The target is a LysR family transcriptional regulator from Bacilli, possibly just one domain of it.

Target sequence: MELRTLRYFCTVAEEHAISKAATVLNITQPTLSRQMHDLELELGVELFYRENKGIMLTEEGIFLKIEQNRYCH

Starting binder: MKYKLQSFLYKGKIQYIFEDDDSDEVVTYQYLPDGKIYASKISKELADILLRMLERFGKSYDPSSEEFKEGERIGKEALNQ

Predicted structure:
């Protein structure tokens, strides 16, 4: 698994918005969105869910963020 | 032992984690709703997190089942062992 993908996950989790995370990471929003979808597919779990105003972490997403804390900061 | 297979029922899907003592990678695979299998390779570190996630959010699946036996066959083929 690429460290880059986990870094992308951490940034999305911190910003609560794909668009803001993409700006921080200096990549396009469609690229980041696909990377996050591919991560969920690879693990076979849902890490995010959508609300009216943005993206939130599922319980699984919170668990992943906590467990891989070294790569988030 | 040459390999270890664990299976979980998670949100209506059977998900497998296949580890081989001789490999630095862990094979994960799932049965999709159309009957196809999605397989991927992940690091041992990520696999450990995924295992704990599946233990917390899923349920262990019956190792005597035909689905488990098929998972063993697939895992062995994926690792070429």
């Amino acid at each position: 698994m690429e460290l880059r993908t986990l870094r992308y996950f951490c940034t999305v989790a911190e910003e609560h918005a794909i668009s803001k995370a993409a700006t921080v990471l200096n990549i396009t929003q469609p690229t980041l969105s696909r990377q996050m979808h591919d991560l969920e597919l690879e693990l076979g779990v849902e890490l995010f869910y959508r609300e009216n105003k943005g993206i939130m972490l599922t319980e699984e997403g919170i668990f992943l963020k906590i467990e891989q804390n070294r790569y988030c900061h | 032992m040459k390999y270890k297979l664990q299976s979980f029922l998670y949100k209506g899907k059977i998900q497998y984690i296949f580890e081989d003592d001789d490999s630095d990678e862990v094979v994960t695979y799932q049965y999709l709703p159309d009957g196809k299998i999605y397989a991927s390779k992940i690091s041992k570190e990520l696999a450990d997190i995924l295992l704990r996630m599946l233990e917390r959010f899923g349920k262990s699946y019956d190792p005597s089942s035909e689905e488990f036996k098929e998972g063993e066959r697939i895992g062995k083929e994926a690792l070429n062992q």

All structures and outcomes here are computed predictions, and none has been tested experimentally.

## Design 1: Q30L/I49V

In the starting binder, our first parent, Q30 on strand 3 hydrogen-bonds to the backbone of target L41, and I49 on helix 1 packs against target F63, E67 and Q68. With these substitutions included, the binder is predicted to track the parent closely, so the parent stays. L30 trades the hydrogen bond for packing on target G44, and the shorter V49 reaches only target E67. Apparently the lost contacts are dispensable or compensated.

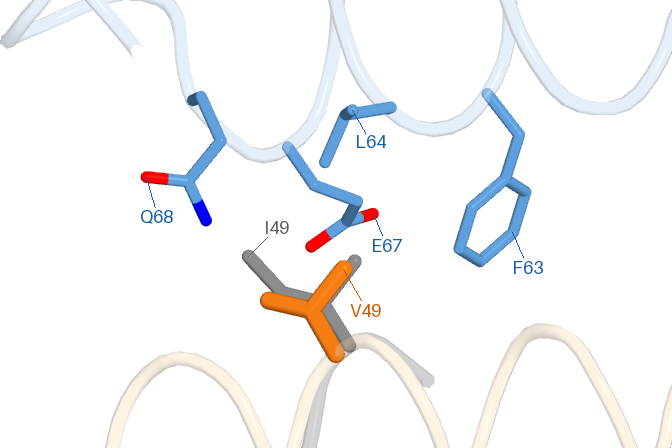
I49V near target F63, L64, E67 and Q68, with the old side chain gray, the new one orange and target residues blue. Each close-up shows one of several predicted models, with close polar atoms joined by dashes; the description keeps to bonds found in a majority of the models.

## Design 2: Y38R/M53K

Y38 on strand 4 rests on target L41, while M53 on helix 1 sits among target V45, E60, F63 and L64. The computed outcome is strongly negative for binding, and no reliable pose emerges. Both substitutions put a charge against hydrophobic surface, so either could be responsible.

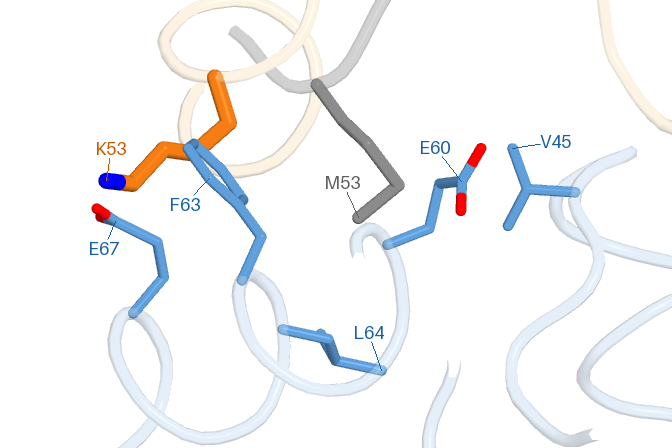
M53K laid onto the parent's pose, with target V45, E60, F63, L64 and E67.

## Design 3: K11D/I49L/F57L

Loop residue K11 forms salt bridges with target E46 and E60. I49 touches target F63, E67 and Q68, and F57 on helix 1 covers target E59, E60 and F63. The substitutions leave the predicted hold much looser, with the binding mode uncertain. An aspartate facing glutamates is the obvious suspect, though the leucines may contribute.

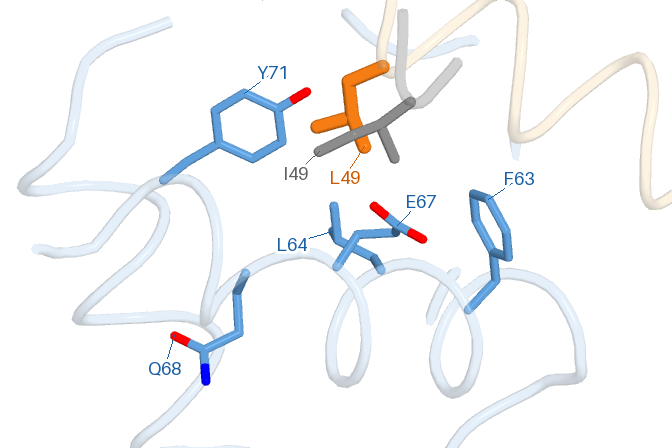
I49L with target F63, L64, E67, Q68 and Y71.

## Design 4: R52L/F57W

R52 on helix 1 packs on target F63 and pairs with target E67, while F57 lies over target E59, E60 and F63. Following the substitutions, the modelled complex is about equally stable, and the parent is kept. L52 retains the packing without the salt bridge. W57 keeps the phenylalanine's contacts and adds a hydrogen bond to target E59, which may offset that loss.

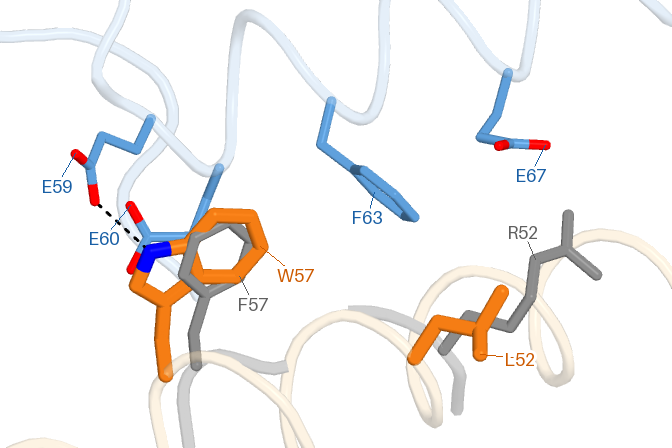
F57W and R52L with target E59, E60, F63 and E67.

## Design 5: Q6Y/Q15I/Q30N

Q6 on strand 1 has no persistent target contact. Q15 on strand 2 and Q30 hydrogen-bond to the backbone of target L43 and L41, respectively. With the substitutions in place, the binder is predicted to outbind the parent, and it becomes the new parent.

Y6 stays off the target, I15 packs on target G44, and N30 preserves the bond to target L41. Binder K13 also packs on target G44 now, and binder S43 gains hydrogen bonds to target E2, while binder S40 loses its bond to target E42. Covering the exposed backbone at glycine plausibly helps, but no substitution can be credited alone.

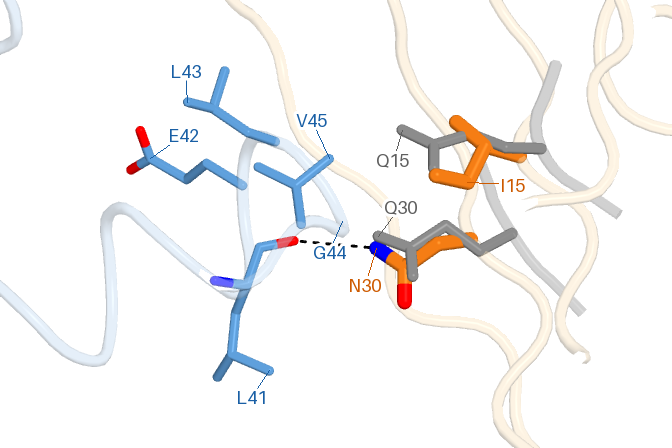
Q30N and Q15I beside target L41, E42, L43, G44 and V45.

## Design 6: K11N/L46N/L50Y

K11 pairs with target E46 and E60. On helix 1, L46 touches target E2 and L43, and L50 also meets target L43. Carrying these substitutions, the binder is expected to underperform the parent badly, and it finds no dependable pose. Losing a positive charge while adding polar groups to a greasy contact could explain it.

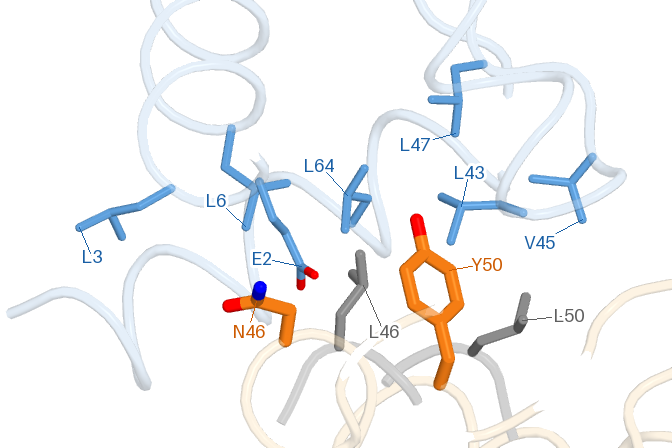
L50Y and L46N laid onto the parent's pose, among target residues including E2, L43, V45 and L64.

## Design 7: S40H/E45M/F57D

S40 on strand 4 packs on target E42, E45 on helix 1 makes no lasting contact, and F57 covers target E59, E60 and F63. The computed result is negative for binding. H40 still touches target E42 and M45 reaches target Y71, but D57 loses the target, and binder K11 no longer pairs with target E60. Replacing a ring with a carboxylate beside glutamates probably costs packing and adds repulsion.

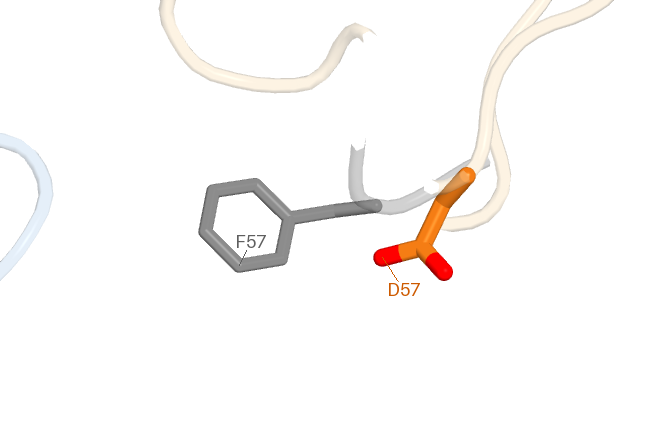
F57D with the old binder laid onto the new pose, and no target residue near enough to draw.

## Design 8: E45D/M53F/F57M

E45 has no stable partner, M53 contacts target V45, E60, F63 and L64, and F57 contacts target E59, E60 and F63. These substitutions loosen the predicted grip considerably. D45 makes no contact, F53 loses target V45 and L64, and M57 only grazes target E59. The arrangement seems to matter: flexible methionine may fit the recess better, with a flat ring beside it.

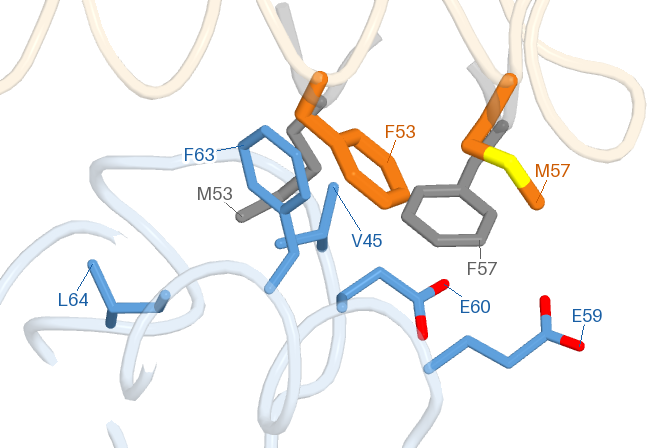
M53F and F57M with target V45, E59, E60, F63 and L64.

## Design 9: N30L/L50I/L54V

N30 bonds to the backbone of target L41, L50 packs on target L43, and L54 on helix 1 just brushes target V45. After the substitutions, the complex is predicted to be far less stable, with no well-defined pose. Leucine at position 30 was tolerated in design 1, so suspicion falls on the beta-branched residues, which suit helices less well and pack differently.

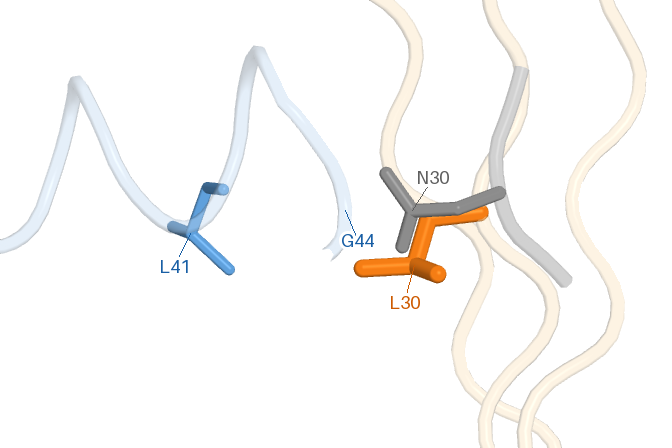
N30L with target L41 and G44.

## Design 10: I15T/I49F

I15 lies on target G44, and I49 now touches target F63, E67, Q68 and Y71. With this pair in place, the binder appears in the model to fall far short of the parent. T15 has no steady contact, and F49 shifts to target L43, F63, L64 and E67. Binder K11 loses its salt bridge to target E46, and binder T28 and N30 lose their bonds to the target backbone. The bulky ring may displace the sheet, or threonine may anchor it poorly.

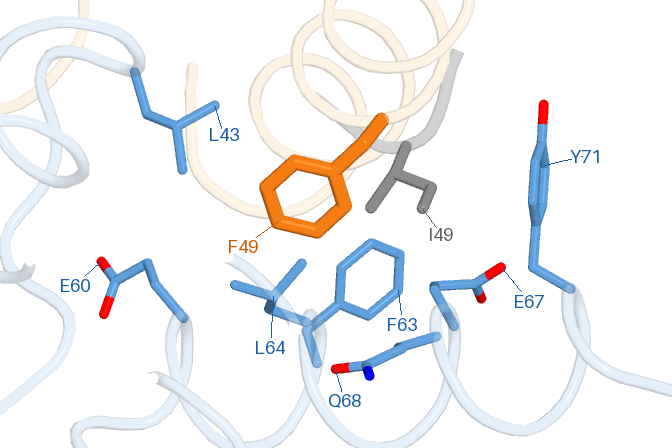
I49F among target residues including L43, F63, L64 and E67.

## Design 11: Y38K/E45K/L50F

Y38 and L50 pack on target L41 and L43, respectively, while E45 is unengaged. When these substitutions are included, the binder is predicted to trail the parent by a wide margin, and its placement is unresolved. Lysine is probably a poor replacement for a ring against leucine, and F50 may not fit.

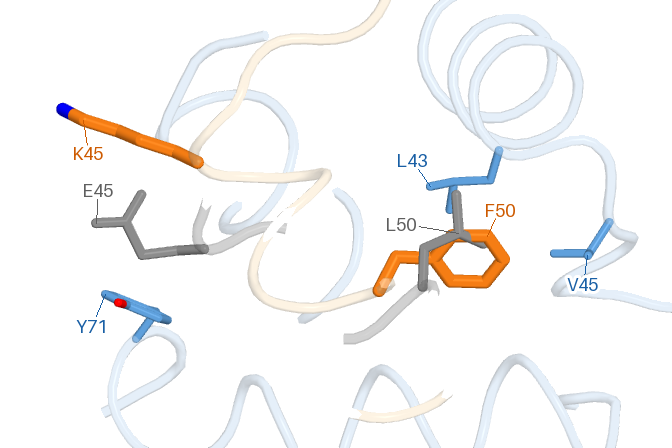
L50F and E45K with target L43, V45 and Y71.

## Design 12: I42Y/R52A

I42 on strand 4 lightly touches target E2, E42 and L43. R52 packs on target F63, pairs with target E67 and hydrogen-bonds to target Y71. The computed effect on binding is strongly negative. Y42 packs on target M1, E42 and L43 and bonds to the target backbone, but binder T28 and S43 lose their hydrogen bonds, and A52 retains only target F63. The tyrosine's new contacts may come at its neighbors' expense, and alanine replaces little of an arginine.

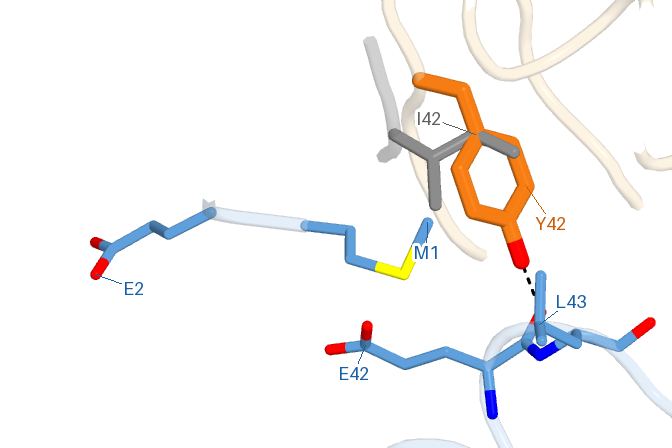
I42Y with target M1, E2, E42 and L43.

## Design 13: Y10M/R52Y

Y10 on strand 1 packs on target V45 and E60 and hydrogen-bonds to the latter, while R52 engages target F63, E67 and Y71. The pair leaves the modelled hold much weaker, without a trustworthy pose. Methionine cannot reproduce the hydroxyl's bond, which may matter more than the salt bridge that design 4 did without.

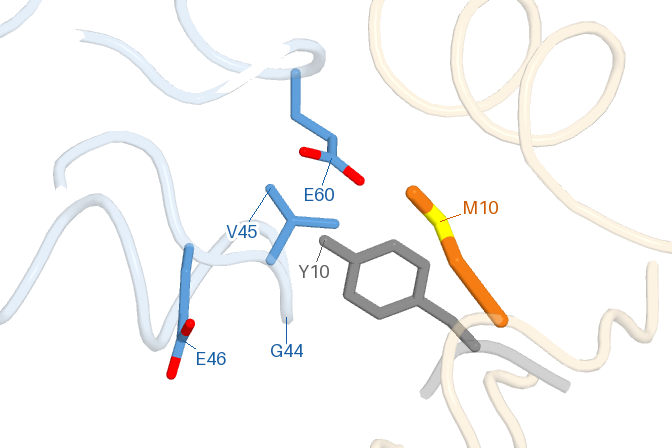
Y10M with target G44, V45, E46 and E60.

## Design 14: I15R/S40D/L46F

I15 packs on target G44, S40 on target E42, and L46 on target E2 and L43. Following these substitutions, the predicted complex is less stable. R15 bonds to the backbone of target L43 and G44, and F46 packs on target M1, L39 and L43. However, D40 loses target E42, perhaps through repulsion, binder K13 leaves target G44, and binder K11 leaves target E46.

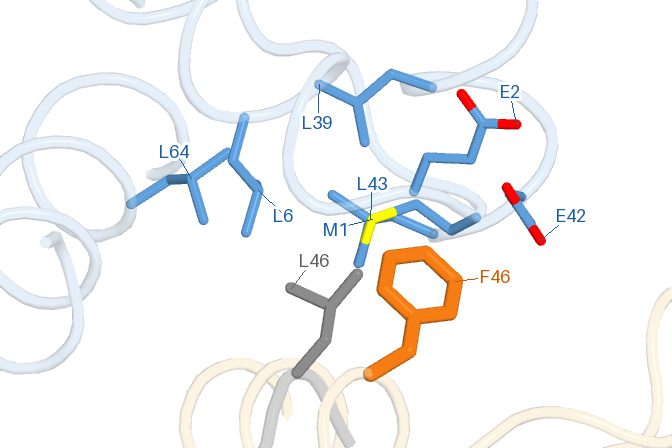
L46F among target residues including M1, E2, L39 and L43.

## Design 15: Y3R/S40A

Y3 on strand 1 has no regular target contact, and S40 sits against target E42. With both substitutions in place, the binder is predicted to outbind the parent by a large margin and replaces it.

A40 still packs on target E42, R3 makes no steady contact, and N30 loses its bond to target L41, so the contacts do not explain the gain. Alanine may shed a hydroxyl that no longer bonded to the target, or arginine may attract this acidic surface from a distance.

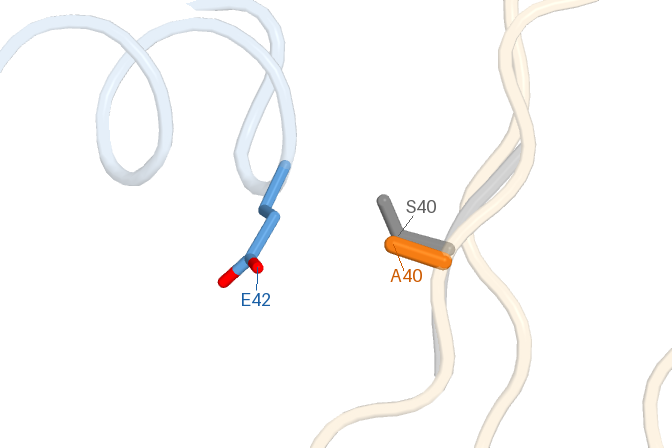
S40A beside target E42.

## Design 16: Y38V/L51I/E55R

Y38 packs on target L41, whereas L51 and E55 on helix 1 have no consistent target contacts. With these included, the binder is expected to underperform the parent severely. V38 still touches target L41, I51 and R55 stay unengaged, and N30 gains bonds to the backbone of target L41 and E42. Valine may simply cover too little surface.

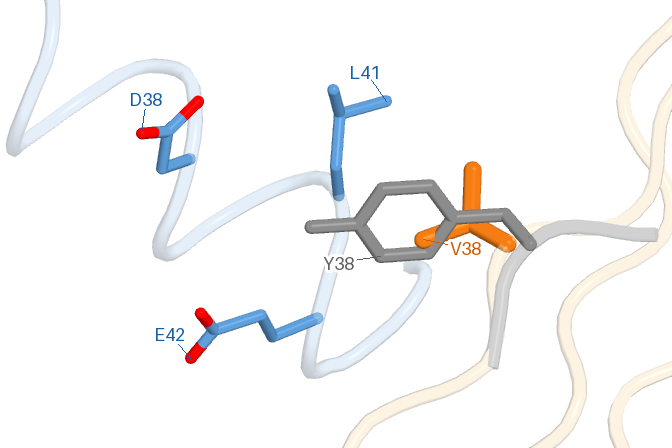
Y38V with target D38, L41 and E42.

## Design 17: Y38V/S60V

Y38, which lies against target L41, is changed alongside S60, a loop residue with no lasting target contact. The computed outcome is strongly negative for binding. V38 keeps that contact, V60 makes none, and N30 regains its bond to target L41. A similar drop with different companions points to Y38V, though it is never tested alone.

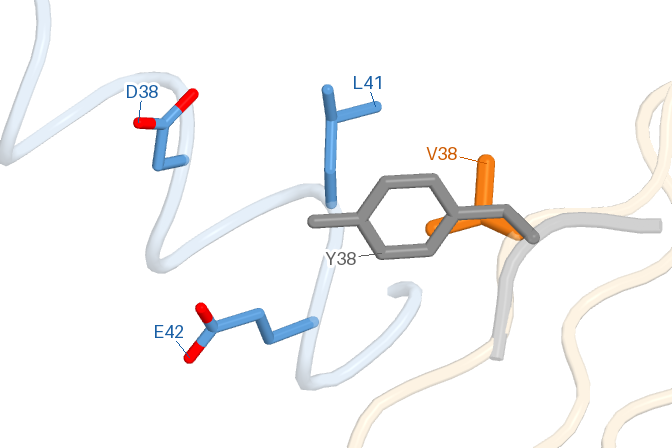
Y38V next to target D38, L41 and E42.

## Design 18: E19V/G58S

Neither E19 on strand 2 nor loop residue G58 contacts the target steadily. The substitutions leave the predicted hold far looser. The new residues make no contact either, yet binder K11 loses target E60, K13 its bond to target G44, and R52 its packing on target F63. The effect is presumably indirect, perhaps because the turn after F57 needs glycine's flexibility.

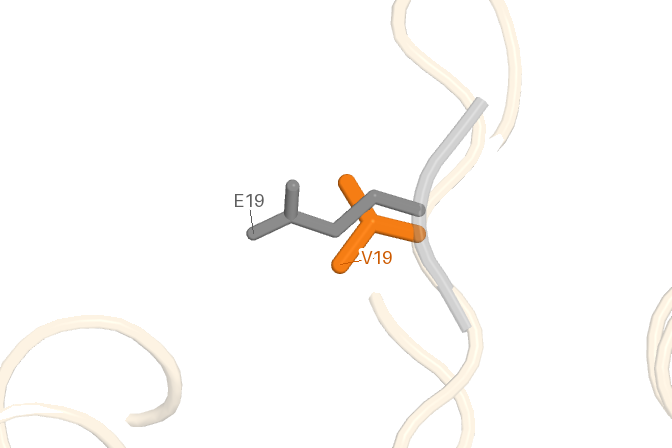
E19V, with no target residue close enough to draw.

## What the target wants

The best overall is design 15, which carries Y3R/Q6Y/Q15I/Q30N/S40A. It has a confidently modelled interface and is predicted to bind far better than the start.

Final binder: MKRKLYSFLYKGKIIYIFEDDDSDEVVTYNYLPDGKIYAAKISKELADILLRMLERFGKSYDPSSEEFKEGERIGKEALNQ

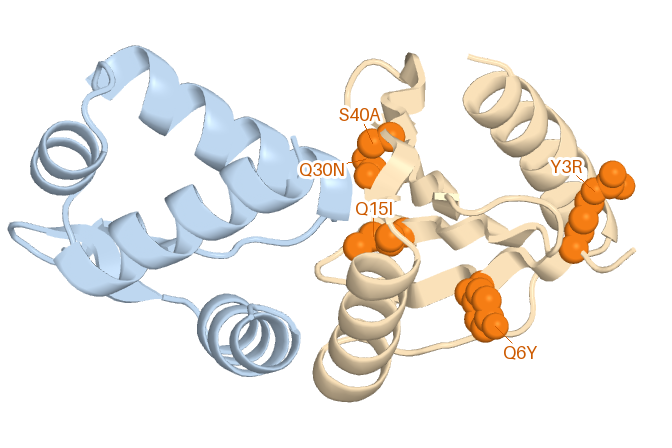
The final complex, with the target pale blue, the binder pale orange and side chains that differ from the start as orange spheres.

Substitutions always came in groups, so single-position preferences are inferences. Against target L43, V45, F63 and L64, the predictions favor a closely fitted hydrophobic helix face: leucine at binder positions 46 and 50, a modest branched residue at 49, methionine at 53 and a large aromatic at 57. They favor binder Y10 and K11 opposite target E46 and E60, while the salt bridge from binder R52 looks more negotiable.

Along target L41 to G44, they favor a tyrosine ring at binder position 38, a small nonpolar residue at 40 and isoleucine at 15, with binder K13, T28 and S43 supplying hydrogen bonds to target G44, E42 and E2. They disfavor acidic residues facing the target's glutamates, charges in the hydrophobic contacts, and extra bulk at binder positions 42, 49, 50 and 53. Residues with no target contact also deserve care, since changing them can move the predicted interface.